# Sequence changes in a minibinder against Youngiibacter shikimate kinase

The target was shikimate kinase from Youngiibacter.

Target sequence: MRIFIVGMPGSGKTTLGRLLAAATGMRAVDTDRLITEKYGKTPSRIITEEGEKTFRELERETLDEVLKMDDLIISTGGGFPIFGGNMDRMLEDSHVIYIKTSIDVLWKRLKHDKTRPLSNSHDKLRKLYSERKPFYERAGIIIDGSLDSRANLAKALEKVSVLGIVKKSQ

Starting minibinder sequence: MSPAVLTFAATALGMYKFLKMRGLKPSELEKAQGRVDAFLDSFARDVRGDGLSERQVAAIRDSTRRRAARLAQ

The structures and binding effects described here, however plausible, were computed and not measured.

## Trial 1: Lys17Ala

Lys17, on the binder's first helix, only grazed target Ser161 and Val162. With Lys17Ala in place, the binder was predicted to bind the target less readily, and the starting design remained the running best.

Ala17 kept only a faint contact with Ser161. Nearby, binder Phe18 traded packing on Ser161 for a backbone hydrogen bond, and binder Met21 left target Leu163 for Ile165 and Lys168. The long lysine side chain may have helped seat this end of the helix.

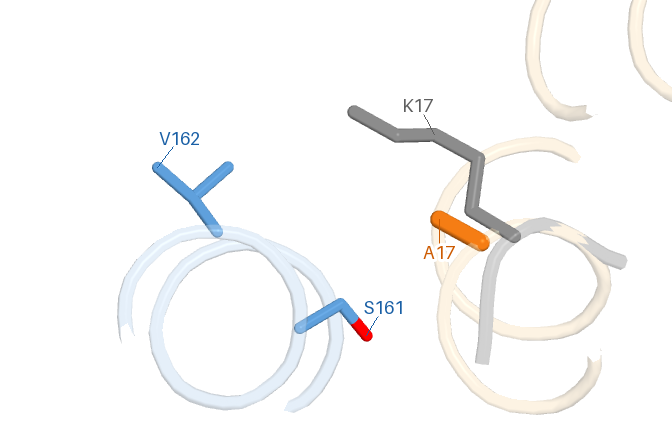
Lys17Ala beside target Ser161 and Val162, with the old side chain gray, the new one orange and target residues blue. The close-ups each come from a single predicted structure, whose polar contacts are dashed; the discussion ignores those that don't recur across predictions.

## Trial 2: Gly14Thr/Phe39Tyr

Binder Gly14 brushed target Leu157 and Ser161, while Phe39, on the second helix, rested against target Ala22, Ala23 and Leu153. Predicted binding strength for the variant was far lower than for the running best, and the pair was discarded.

The binder could not be placed reliably. Threonine may have crowded a close approach, or the tyrosine hydroxyl may have suited the nonpolar patch poorly.

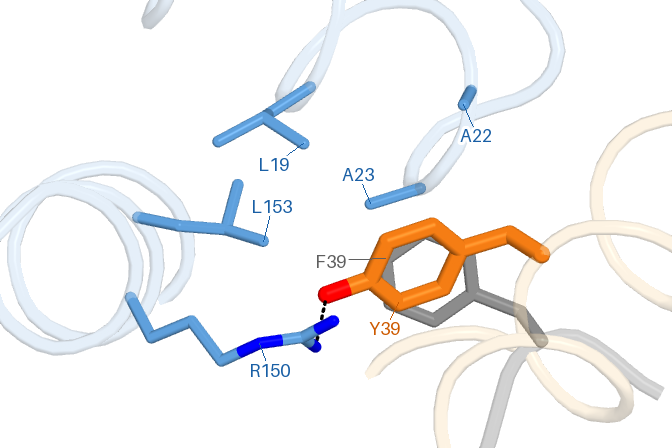
Phe39Tyr with target Leu19, Ala22, Ala23, Arg150 and Leu153.

## Trial 3: Met15Leu/Phe18Glu

On the binder's first helix, Met15 lay against target Ala23 and Leu157, and Phe18 against target Met1, Thr24, Val160 and Ser161. The variant's computed affinity decreased sharply, and neither change was kept.

No dependable binding arrangement emerged. Burying a carboxylate in place of an aromatic ring was probably costly, although the branched leucine could also have contributed.

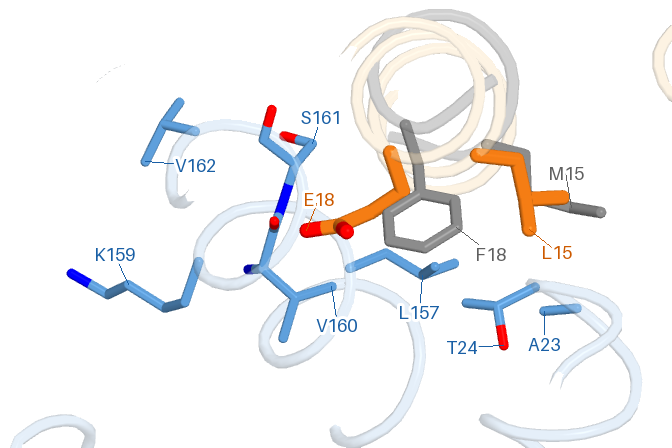
Met15Leu/Phe18Glu laid onto the earlier design's pose, near target Ala23, Thr24, Leu157, Val160 and Ser161.

## Trial 4: Thr11Ile/Leu13Glu/Arg70Glu

Thr11, on the binder's first helix, lightly touched target Arg150, Leu153, Ala154 and Leu157. Binder Leu13 and Arg70, on the first and third helices, had no lasting target contact. Carrying these changes, the binder was predicted to bind more readily and became the running best.

Ile11 packed against the residues that threonine had only skimmed, both glutamates stayed off the interface, and binder Met21 lost target Leu163. Isoleucine keeps threonine's branched shape but is larger and nonpolar, so it plausibly fitted this target helix better. Its effect was not separated from that of the glutamates.

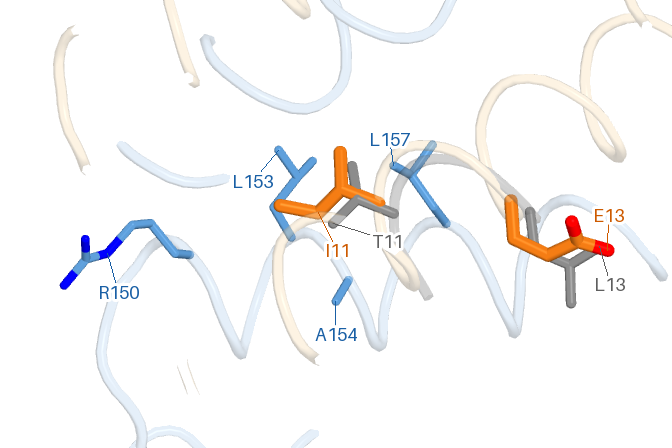
Thr11Ile and Leu13Glu with target Arg150, Leu153, Ala154 and Leu157.

## Trial 5: Met21Trp

Met21, late in the binder's first helix, contacted target Met1 and Ser161. Modelled binding strength for Met21Trp fell far below that of the running best, so methionine stayed.

Trp21 touched Met1 and target Gly164 but no longer packed against Ser161. The rigid indole probably followed this surface less well than a flexible methionine.

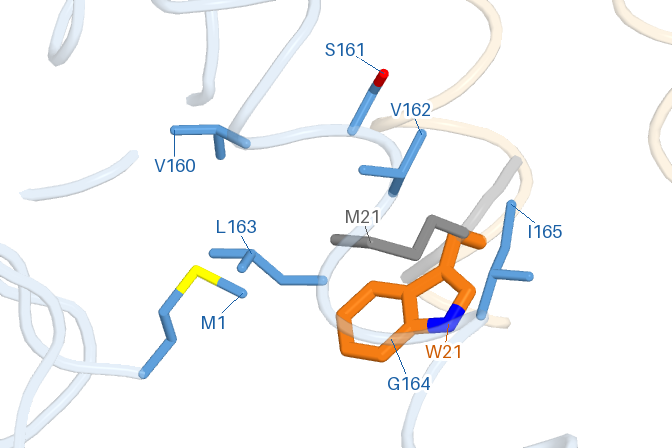
Met21Trp with target Met1 and Val160 through Ile165.

## Trial 6: Ile11Arg

Binder Ile11 sat against target Arg150, Leu153 and Ala154, as well as Leu157. The Ile11Arg variant's predicted affinity decreased greatly, and the change was dropped.

The binder's position became uncertain. Arginine would have brought a long, positively charged side chain into a mostly nonpolar site beside Arg150, making both crowding and repulsion plausible.

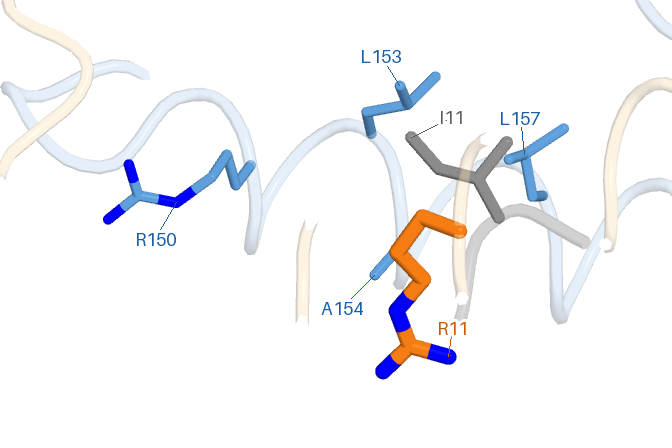
Ile11Arg with target Arg150, Leu153, Ala154 and Leu157.

## Trial 7: Phe18His

Binder Phe18 spanned target Met1, Thr24, Val160 and Ser161. With Phe18His, the binder was expected to bind far less readily than the running best, and phenylalanine was retained.

His18 held on to Thr24 alone. This isolated change suggested that a flat ring was not enough, and that the site favored phenylalanine's size and hydrophobicity.

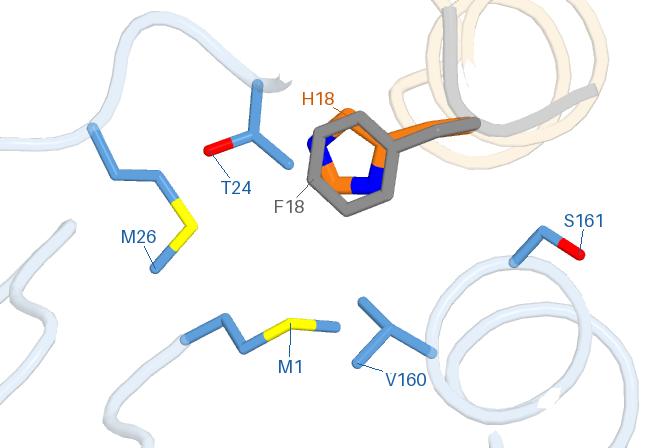
Phe18His with target Met1, Thr24, Met26, Val160 and Ser161.

## Trial 8: Arg22Pro/Phe39Tyr/Asp50Gly

Binder Arg22, on the first helix, formed a salt bridge with target Asp71, and Asp50, in a binder loop, formed another with target Arg150. Phe39 covered target Ala22, Ala23 and Leu153. Computed binding strength was much lower than for the running best, which stood unchanged.

No trustworthy complex was obtained. The changes removed both bridging charges and put proline, a helix breaker, into a helix. Tyr39 had again appeared in an unfavorable variant, but its own share remained unknown.

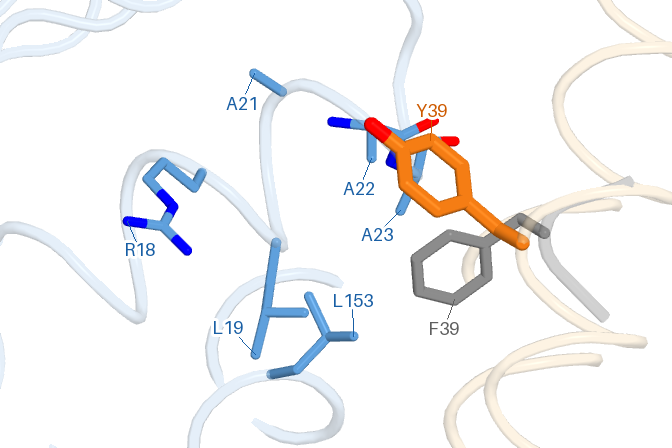
Phe39Tyr laid onto the earlier design's pose, near target Leu19, Ala22, Ala23 and Leu153.

## Trial 9: Leu52Glu

Leu52, on the binder's third helix, made no persistent contact with the target. The Leu52Glu variant's predicted affinity increased, and it became the running best.

Glu52 also stayed clear of the target. However, binder Asp46 replaced Asp50 as the salt-bridge partner of target Arg150, and binder Ile11 lost its packing on target Leu157. An indirect effect on charge or local structure was possible, but the contacts did not clearly explain the gain.

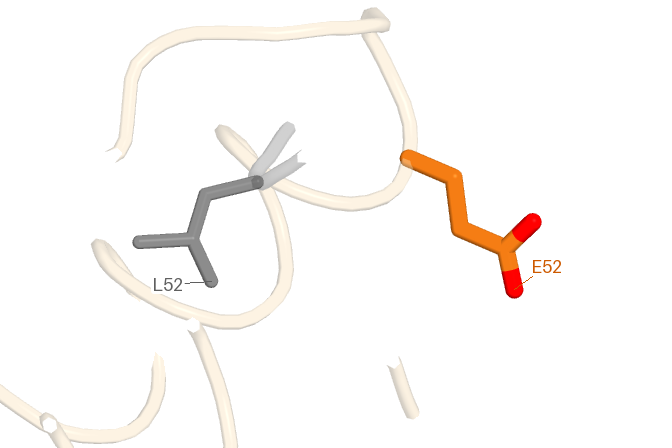
Leu52Glu, with the old binder laid onto the new pose and no target residue close enough to draw.

## Trial 10: Met21Arg/Glu28Gln/Phe43Met

Binder Met21 now lay along target Met1 and Ser161 through Gly164. On the second helix, Phe43 met target Arg150 and Leu153, while Glu28 had no stable target partner. With these changes, the binder was predicted to bind much less readily than the running best, and none was carried forward.

Arg21 hydrogen-bonded to the Ser161 backbone but packed only against Val162, and neither Met43 nor Gln28 engaged the target steadily. Lost nonpolar packing at position 21, position 43 or both probably outweighed the new bond.

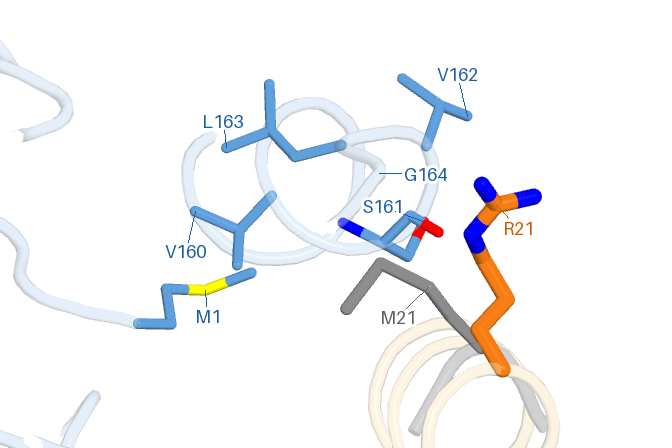
Met21Arg with target Met1 and Val160 through Gly164.

## Trial 11: Gly14Val/Arg22Lys

Binder Gly14 skimmed target Leu157 and Ser161, and binder Arg22 paired with target Asp71. Predicted binding strength was far below that of the running best, and both changes were set aside.

The model gave no reliable placement. Valine, like threonine earlier, branches near the backbone and may not have fitted where glycine did. Lysine kept the positive charge but may have lacked the reach and geometry to pair with Asp71.

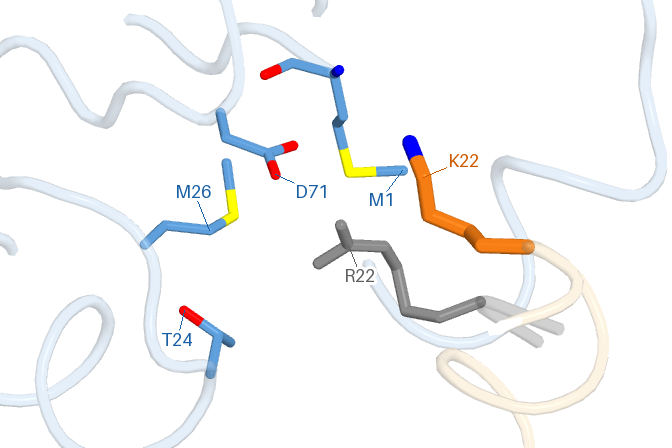
Arg22Lys laid onto the earlier design's pose, with target Met1, Thr24, Met26 and Asp71.

## Trial 12: Ile11Leu/Met21His

Binder Ile11 contacted target Arg150, Leu153 and Ala154, and Met21 covered target Met1 and Ser161 through Gly164. The variant's modelled affinity decreased steeply, leaving the running best in place.

Its contacts could not be assigned with confidence. Histidine, like tryptophan and arginine, may have been a poor substitute for a flexible nonpolar chain, though leucine's different branching could also have mattered.

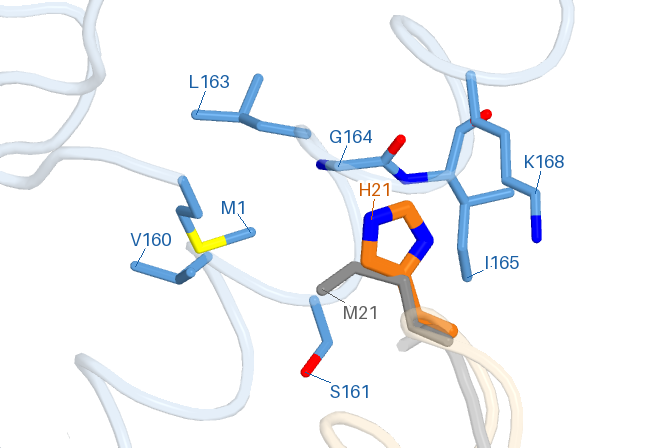
Met21His near target Met1, Val160, Ser161, Leu163 and Gly164.

## Trial 13: Arg22Met

Binder Arg22, the salt-bridge partner of target Asp71, was this time changed alone. Bearing Arg22Met, the binder was predicted to bind far less readily, so arginine remained.

No well-defined complex was found. Methionine is long but uncharged, which suggested that the pairing with Asp71 helped anchor the binder.

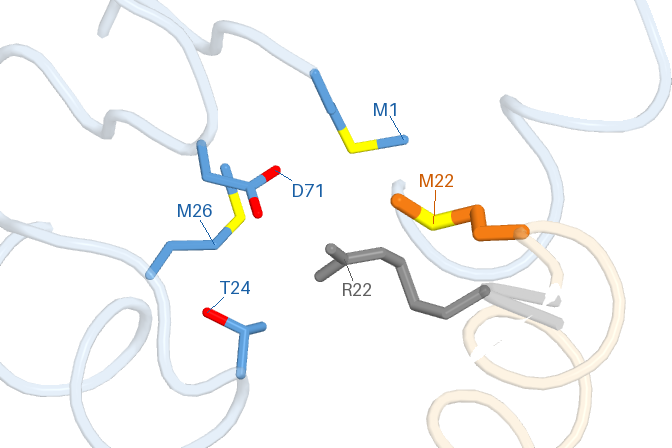
Arg22Met laid onto the earlier design's pose, with target Met1, Thr24, Met26 and Asp71.

## Trial 14: Leu19Tyr/Ala58Val

Neither Leu19, on the binder's first helix, nor Ala58, on its third, touched the target consistently. Computed binding strength for the variant was higher than for the running best, and both changes were adopted.

Tyr19 hydrogen-bonded to the backbone of target Ala23, while Val58 stayed off the interface. Binder Gly14 and Phe18 gained backbone hydrogen bonds to target Ser161, and Phe18 exchanged target Met1 for Met26. Tyrosine's reach and hydroxyl probably helped settle the helix, although a contribution from Val58 was not excluded.

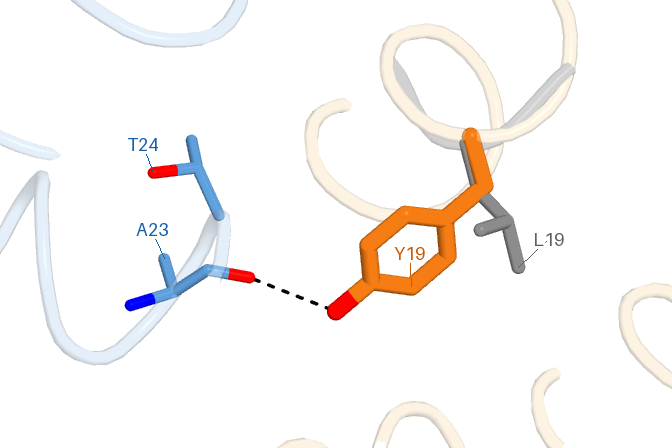
Leu19Tyr with target Ala23 and Thr24.

## Trial 15: Ala10Gly/Phe18Leu

Ala10, on the binder's first helix, grazed target Ala154. Phe18 packed against target Thr24, Met26 and Val160 and made a backbone hydrogen bond to Ser161. The variant's predicted affinity decreased sharply, and it was not kept.

Gly10 still grazed Ala154, but Leu18 reached only target Met1 and Val160. Binder Gly14 lost its bond to Ser161 and Met21 lost target Val162, although binder Arg22 gained contacts with Thr24 and Met26. Leucine probably filled the aromatic ring's site incompletely, and glycine may have loosened the helix.

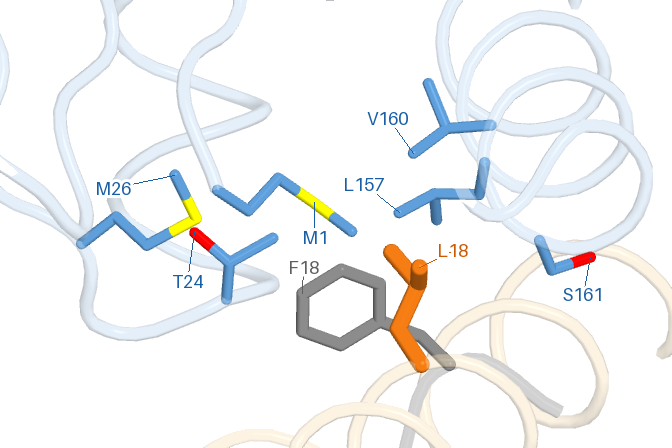
Phe18Leu with target Met1, Thr24, Met26, Leu157, Val160 and Ser161.

## The final design and the target's preferences

The best design came from trial 14 and was predicted to bind far better than the start. It carried Thr11Ile/Leu13Glu/Leu19Tyr/Leu52Glu/Ala58Val/Arg70Glu.

Final sequence: MSPAVLTFAAIAEGMYKFYKMRGLKPSELEKAQGRVDAFLDSFARDVRGDGESERQVVAIRDSTRRRAAELAQ

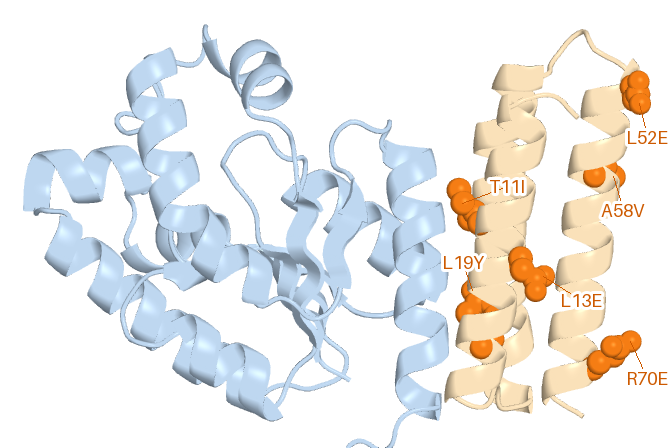
The whole final complex, with the target pale blue, the binder pale orange and side chains that differ from the start as orange spheres.

The binder's first two helices carried the confidently modelled interface. On the first, the predictions favored nonpolar side chains of matching shape: isoleucine at 11 against target Arg150, Leu153 and Ala154, phenylalanine at 18 against target Thr24, Met26 and Val160, and flexible methionine at 21 along target Met1 and Ser161 through Gly164. They also favored arginine at 22 for target Asp71 and, less certainly, glycine at 14 and tyrosine at 19 for hydrogen bonds to target Ser161 and Ala23.

Binder Met15 and Phe39 covered the patch around target Ala23, and binder Arg35 lay on target Thr24 and Gly25. Target Arg150 was held by packing from binder Thr7 and Phe43, hydrogen bonds from Ser42 and a salt bridge from Asp46. Glutamates away from the interface accompanied predicted gains.

The predictions most clearly disfavored arginine at binder position 11, alanine at 17, a smaller polar ring at 18, a bulky ring at 21 and loss of the charge at 22. Branched residues at 14 and tyrosine at 39 also appeared best avoided, though they were tested only alongside other changes.